The target was an SGNH hydrolase-type esterase domain-containing protein from Lentisphaerota.

Target sequence: MSPRSCIPCPKIENDAYDWYKRHETRCELTKKNSYDIVFIGDSITHFWADEDGVTHGVEVWREYYGRRRVLNLGFGFDRTQNVLWRLEHGELDGQCPKLVVLNIGTNQFSATPNYPCDTSADAAEGIKAVIARLRAMFPETELIVMAVLPRGTKEMEYREKISETNAIVREYAKTLPHTEYLDLSARFTYPDGSLKRELYRDCLTHLTPAGYRIWAEALEPRIRHILKED

Starting minibinder sequence: MEKIRELKEKIIRVLAEDGGFTDERVDPILDRGLSAEELEELLQELIEERDEFKASGNKSLKELNEALKEVAAEMLGDESILM

Folding the sequences together gives this model.
């Protein structure tokens, strides 16, 4: 029986935004435009630059991506199965990007009235399923798979599950062409494992502009190389 | 500053880890600018509700989530929390 993380699924949560409308709008954008770089993810990607203007990192986004053809496919509270559904329902149809940056999986561990936590193994299977789908859709596109960032306090169950899932996905990514694994966890924590609080909002999951700057800086050399801008 | 940070971390554990609040629902509570005294009072009420709920033998995450929303809305005078 396939884990739920691998079964394409539309909206799960009662989000503060219209999930289906955001999907439709993104499909309209990809019908009308060509994008060189696509970011795929959840709220961490979504709130980097939201079109409604209330974002956690829009000035960093503008600085690094404003003059490039970049699409933000972050959807707040998305899980791997939501990304699978969106890919299956046209969000990137007709596109041939040079780079996809994937940051997904943290919400597999967010238990809500609508979704129990996944095991580390099932979360990893979900992330691997997204990677496999992207590789099938875009055989030549470079893919950067971000390790799921640490979140919460050290006492929260998330920390161990995230580490276990990351280890599995890292090894999987090594087996694939055009696929790179990028783990920024050490940049977001102190040696004792606590989060660098200036990089996180008080929820201990979402990032501040300083957190997004670390991410943008880490990607920039690879982006310049892939886009032949160096 | 450390006291306020520690209280917020405990509130996150009760609301998110135990009560199934999404980060979207936790953020407005944490961003209200509450004093350490106000945060301590909120935390205590949330803990009491969670513990009373667990002692009742009820295991429904949905019902716990709703109960914690009611406590937070009452303590903060903000009905939007119930949404």
């Amino acid at each position: 029986m396939s884990p739920r993380s691998c079964i394409p699924c539309p909206k799960i949560e009662n989000d503060a935004y219209d999930w289906y409308k955001r999907h439709e709008t993104r499909c309209e954008l990809t019908k009308k435009n060509s994008y060189d770089i696509v970011f795929i993810g959840d709220s961490i990607t979504h709130f980097w630059a939201d079109e409604d203007g209330v974002t956690h990192g829009v000035e960093v986004w503008r600085e690094y991506y404003g003059r490039r053809r970049v699409l933000n496919l972050g959807f707040g509270f998305d899980r791997t199965q939501n990304v699978l559904w969106r890919l299956e329902h046209g969000e990137l149809d007709g596109q041939c990007p040079k780079l996809v940056v994937l940051n997904i999986g943290t919400n597999q561990f967010s238990a809500t009235p609508n979704y129990p936590c996944d095991t580390s193994a099932d979360a990893a299977e979900g992330i691997k399923a997204v990677i496999a789908r992207l590789r099938a859709m875009f055989p030549e596109t470079e893919l950067i798979v971000m390790a799921v960032l640490p979140r919460g306090t050290k006492e929260m169950e998330y920390r161990e599950k995230i580490s276990e899932t990351n280890a599995i996905v890292r090894e999987y990514a090594k087996t694939l062409p055009h696929t790179e694994y990028l783990d920024l966890s050490a940049r977001f924590t102190y040696p004792d494992g606590s989060l660098k609080r200036e990089l996180y909002r008080d929820c201990l999951t979402h990032l501040t502009p300083a957190g997004y700057r670390i991410w943008a800086e880490a990607l920039e050399p690879r982006i310049r190389h892939i886009l032949k801008e160096d | 500053m450390e006291k306020i940070r520690e209280l917020k971390e405990k509130i996150i554990r009760v609301l998110a880890e135990d009560g199934g609040f999404t980060d979207e629902r936790v953020d407005p509570i944490l961003d209200r600018g509450l004093s350490a005294e106000e945060l301590e009072e909120l935390l205590q009420e949330l803990i009491e509700e969670r513990d009373e709920f667990k002692a009742s033998g009820n295991k429904s995450l949905k019902e716990l989530n709703e109960a914690l929303k009611e406590v937070a809305a009452e303590m903060l005078g903000d009905e939007s929390i119930l949404m």

Every structure and outcome here was computed, and none was checked by experiment.

The first round made three substitutions in the binder: E to P at position 17, G to A at position 20 and E to L at position 24. E17 had rested on the target's M156 and hydrogen-bonded to its E157 backbone, while G20 only grazed the target's A111 to P113. E24 had hydrogen-bonded to the backbone of the target's A16, close to the like-charged D15. Predicted affinity decreased sharply, and no reliable pose emerged. Proline may have disturbed the first helix, but the blame could not be assigned to any one substitution.

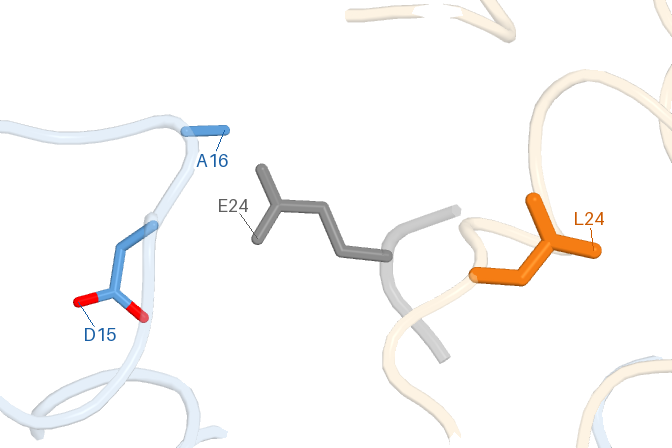
E to L at position 24 is shown near D15 and A16, with the old side chain gray, the new one orange and target residues blue. Each close-up shows one of several predicted models, with close polar atoms joined by dashes; the text follows the consensus of the predictions, so the two can differ.

Next came I to V at position 12, in the first helix, where isoleucine had packed against the target's M156, C203 and L204. This variant ranked higher and became the current lead. Valine kept the C203 contact, and the binder's L61 gained one with the target's A111. A slightly smaller hydrophobic side chain may have let the binder settle more comfortably.

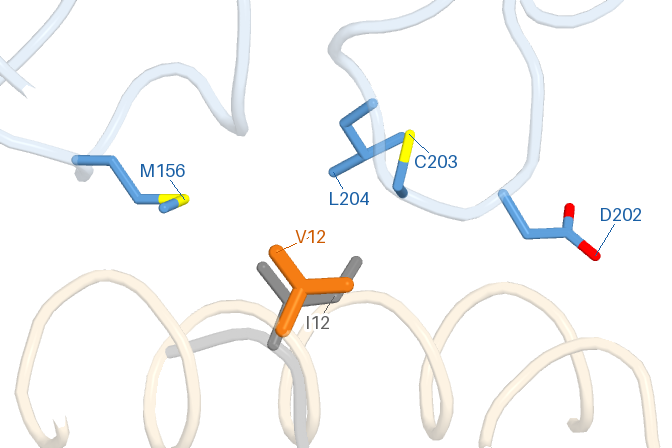
I to V at position 12 is shown with the target's M156, D202, C203 and L204.

Round three combined E to M at position 9, T to E at position 22 and L to A at position 61. E9 had formed a salt bridge with the target's R197 and touched T153 and L204. T22 had leaned on the target's F77, and L61 on its A111 and T112. The combination was predicted to weaken binding greatly, leaving the binder's placement uncertain. Losing the charge pair or the leucine's packing could have mattered, as could putting an acid beside an aromatic ring.

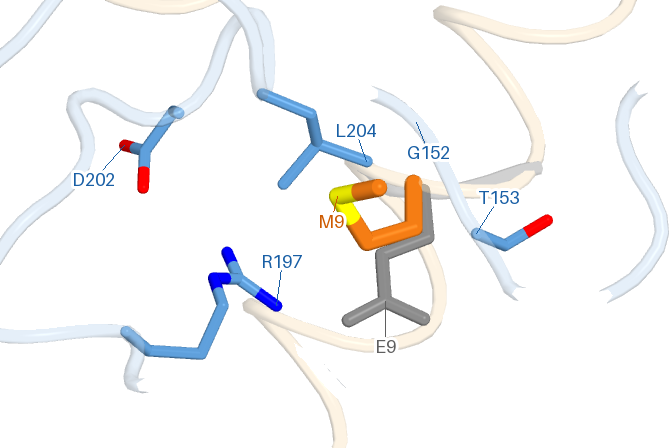
E to M at position 9 is shown with the target's T153, R197, D202 and L204.

Round four tried D to S at position 27, in the second helix. The aspartate had touched the target's C203 and hydrogen-bonded to H206. The variant ranked far lower, with no dependable model of the complex. Serine can form hydrogen bonds too, but it is shorter and uncharged, and probably made a poor partner for that histidine.

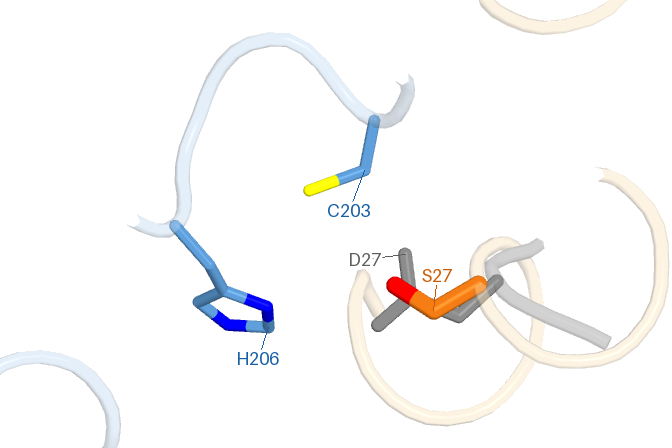
D to S at position 27 is shown beside the target's C203 and H206.

In round five the substitution was R to L at position 13, where arginine lay against the target's M156. Predicted affinity decreased steeply, and the binder could not be placed with confidence. Leucine would ordinarily suit a methionine neighbor, so the earlier contact offered little explanation.

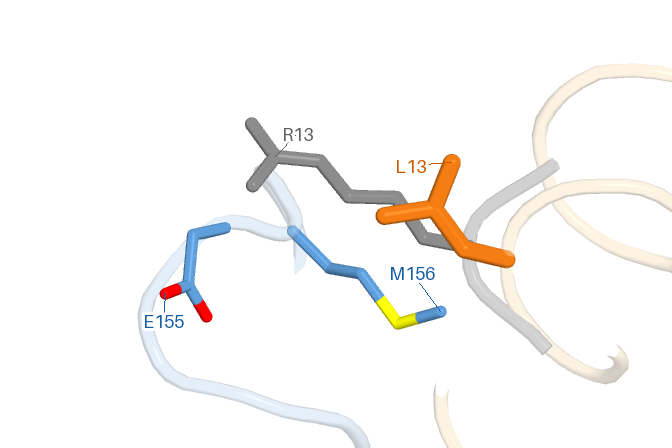
R to L at position 13 is shown next to the target's E155 and M156.

Round six took V to S at position 12, whose valine packed on the target's C203. This was predicted to weaken binding severely, and no trustworthy pose was found. Trimming isoleucine had helped, but a still smaller, polar side chain probably gave up the hydrophobic packing this spot needed.

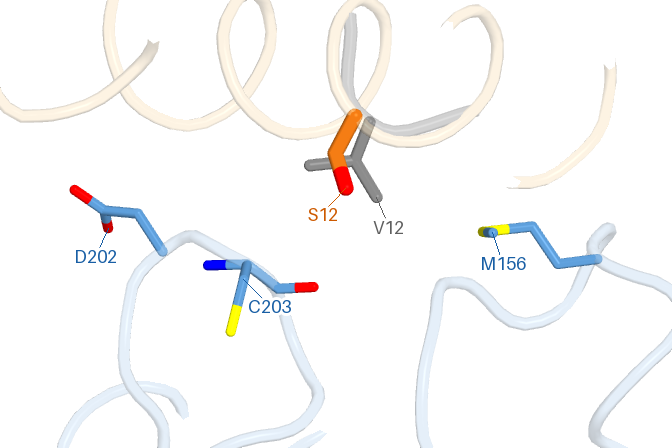
V to S at position 12 is shown with the target's M156, D202 and C203.

Round seven changed R to H at position 5. The binder's arginine had packed against the target's R197, although both were positively charged. The variant ranked much lower and lacked a reliable pose. Arginines can stack their flat ends together, and the shorter histidine perhaps lost more in packing than it gained by easing the repulsion.

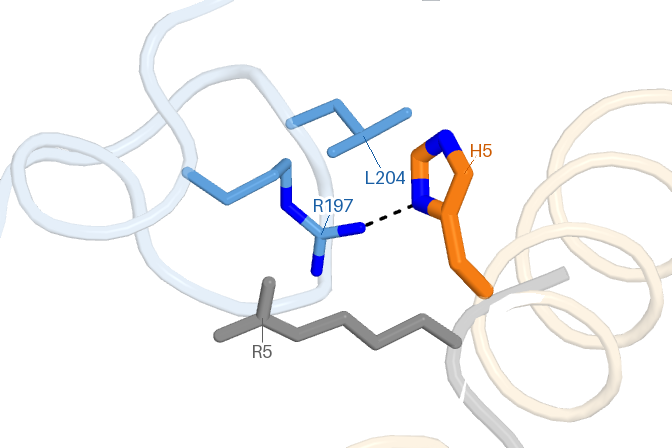
R to H at position 5 is shown near the target's R197 and L204.

For round eight, the substitution was E to D at position 9, the acid that paired with the target's R197 and touched T153 and L204. Predicted affinity increased, making this the current lead. Aspartate kept the salt bridge and the T153 contact while letting go of L204. The shorter side chain may have held the same charge pair with less flexibility to lose.

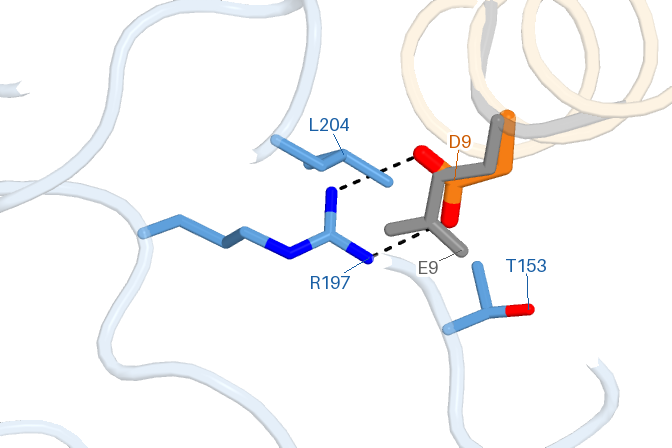
E to D at position 9 is shown with the target's T153, R197 and L204.

Round nine tested L to I at position 30, a second-helix residue resting on the target's D202. It ranked far below the current lead, with no convincing placement on the target. The two side chains are the same size, so shape was the likelier cause, since isoleucine branches nearer the backbone.

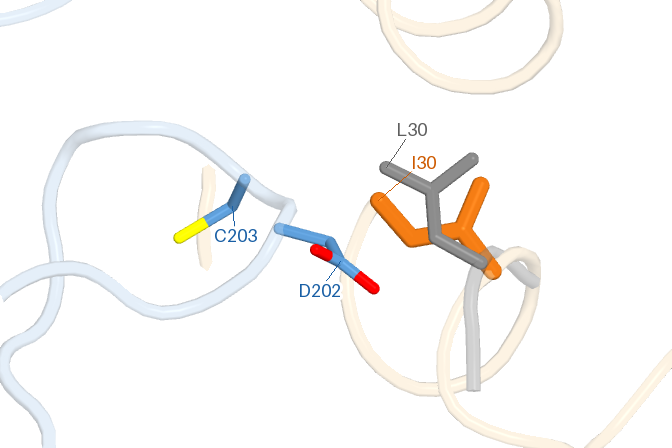
L to I at position 30 is shown beside the target's D202 and C203.

Round ten introduced K to W at position 62, in the fourth helix, where lysine had packed on the target's P113. The substitution was predicted to weaken binding considerably. Tryptophan still touched P113, but two contacts present in the current lead disappeared: binder V12 with target M156, and binder E24 with target F47. The bulky ring may have shifted the whole binder, loosening distant parts of the interface.

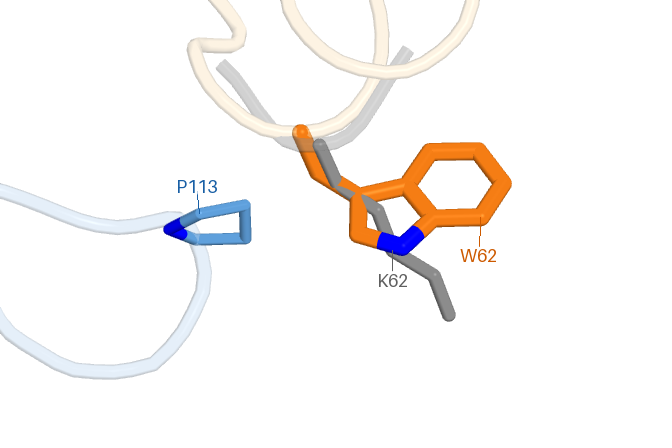
K to W at position 62 is shown against the target's P113.

Round eleven made the substitution L to A at position 30, again replacing the leucine that met the target's D202. Predicted affinity decreased heavily, and the pose became uncertain. Together with the isoleucine result, this suggested that both the reach and the shape of leucine mattered.

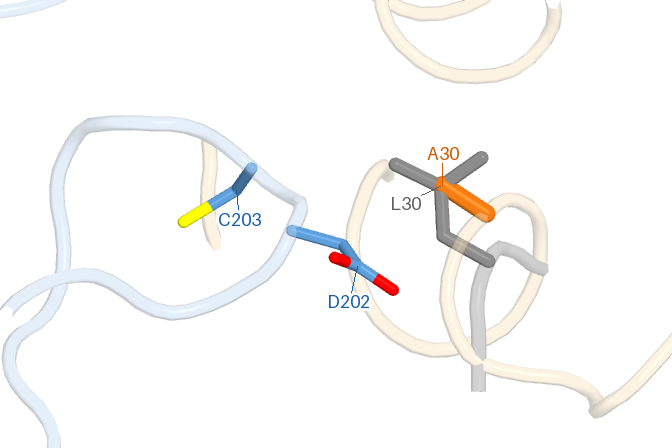
L to A at position 30 is shown with the target's D202 and C203.

Round twelve brought together K to P at position 8, E to V at position 24 and D to S at position 27. K8 had formed a salt bridge with the target's D202. E24 by now lay against the target's F47, F77 and H206 and hydrogen-bonded to the F77 backbone, while D27 touched C203 and bonded to H206. The variant ranked much lower, and no credible pose was obtained. The serine had already been costly alone in an earlier design, so the other substitutions could not be judged, though proline within a helix was another plausible burden.

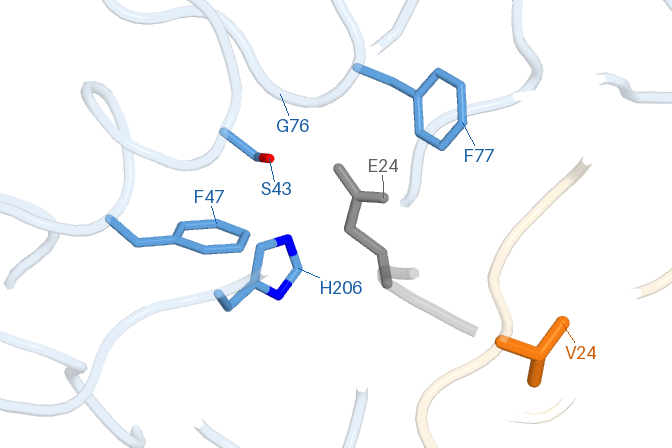
E to V at position 24 is shown among the target's F47, G76, F77 and H206.

In round thirteen came E to K at position 17. The glutamate had packed on the target's M156 and hydrogen-bonded to the backbone of E157. A large decrease in predicted affinity followed, with no reliable pose. Lysine cannot accept a hydrogen bond as glutamate does, which may have been costly in this version of the binder.

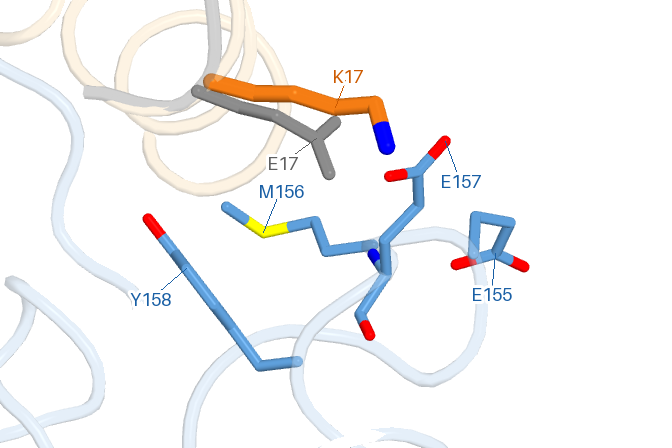
E to K at position 17 is shown near the target's E155, M156, E157 and Y158.

Round fourteen tried D to F at position 27, replacing the aspartate that met the target's C203 and H206. This was predicted to weaken binding drastically, and the complex could not be modelled confidently. As with serine, the negative charge was gone, and the large ring also had no polar group to bond with the histidine.

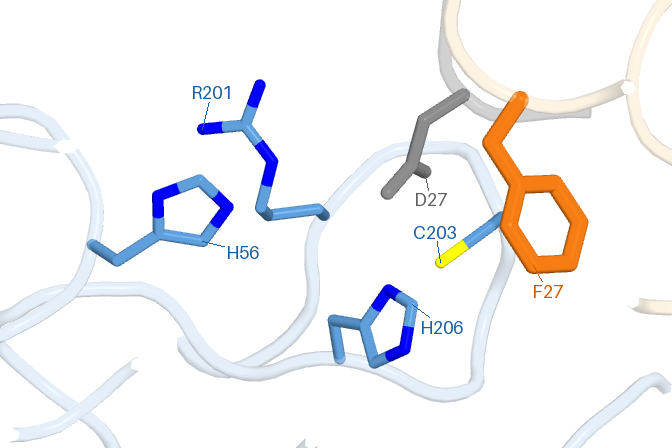
D to F at position 27 is shown with the target's H56, R201, C203 and H206.

Round fifteen changed D to Q at position 23, in the second helix. The aspartate had made a salt bridge with the target's R151, and had both touched and hydrogen-bonded to T205. The variant ranked far lower. Glutamine still rested on T205, but the salt bridge and hydrogen bond were lost, suggesting that those polar interactions were what made this position valuable.

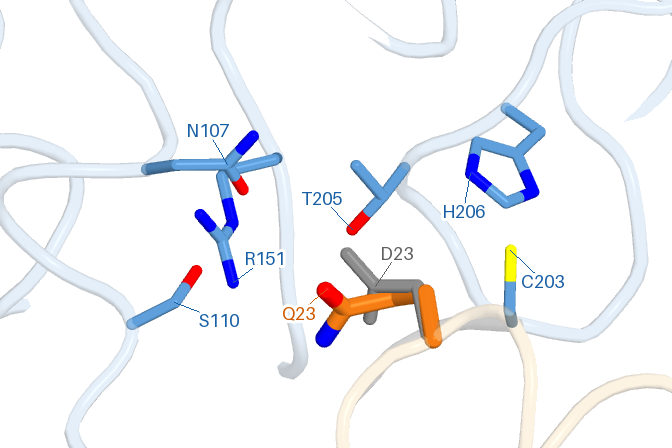
D to Q at position 23 is shown with the target's R151, C203, T205 and H206.

Round sixteen made the substitution D to E at position 27, where aspartate packed on the target's C203 and hydrogen-bonded to H206. It was predicted to strengthen binding and became the current lead. Glutamate preserved both interactions and also reached the target's R201, packing against it and forming a salt bridge. The extra carbon apparently put the charge within range of a new partner.

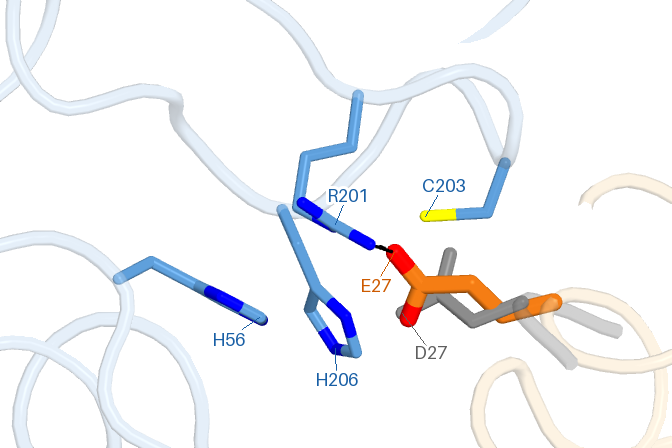
D to E at position 27 is shown among the target's H56, R201, C203 and H206.

Round seventeen combined R to V at position 13, E to K at position 17 and M to V at position 75. R13 and E17 had both packed on the target's M156, with E17 also bonded to the E157 backbone, while M75 had no persistent contact with the target. Predicted affinity increased, and all three were carried forward.

V13 packed on the target's E155 and M156, and K17 touched M156 and hydrogen-bonded to the E155 backbone. V75 made no lasting target contact, while the binder's L61 gained one with the target's P113. Since lysine at 17 had been harmful alone, its effect seemed to depend on context. Perhaps replacing R13 made room for it or removed a neighboring positive charge, though position 27 had also changed since then. No single substitution could take the credit.

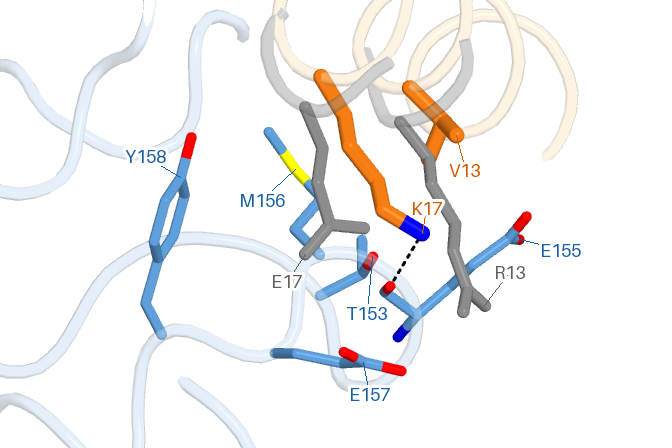
E to K at position 17 and R to V at position 13 are shown with the target's E155, M156 and E157.

That variant was the best overall. It ranked far higher than the starting design and had a confidently predicted interface, carrying D9, V12, V13, K17, E27 and V75.

Final sequence: MEKIRELKDKIVVVLAKDGGFTDERVEPILDRGLSAEELEELLQELIEERDEFKASGNKSLKELNEALKEVAAEVLGDESILM

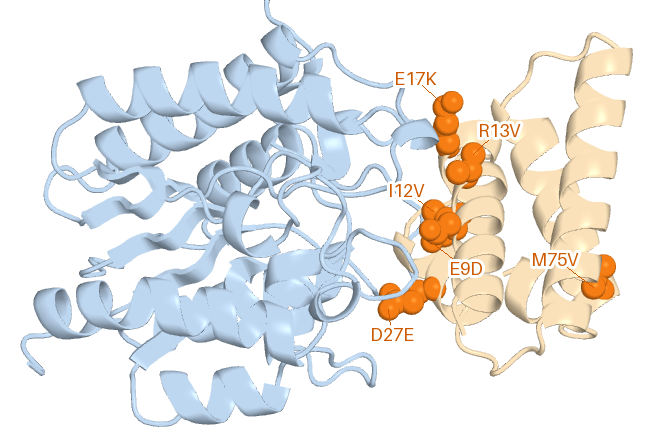
The final complex is shown with the target pale blue, the binder pale orange and side chains that differ from the start as orange spheres.

For this target, the predictions favored binder acids of the appropriate length facing its arginines: aspartate at 9 for R197, aspartate at 23 for R151 and T205, and glutamate at 27 for R201 and H206. Near the target's M156, they favored a compact hydrophobic valine at 12, with valine at 13 and lysine at 17 supported only as part of a combination. They also favored keeping the binder's R5 against the target's R197, L30 against D202 and K62 against P113. The binder's K8, T22, E24 and L61 contributed contacts as well, but were never tested alone.

The predictions argued against neutral residues at 23 or 27, serine at 12, histidine at 5, leucine at 13, isoleucine or alanine at 30, tryptophan at 62, and lysine at 17 by itself. Helix prolines appeared only in combinations that ranked lower. Above all, the predictions favored preserving the charge pairs and adjusting side-chain length one carbon at a time.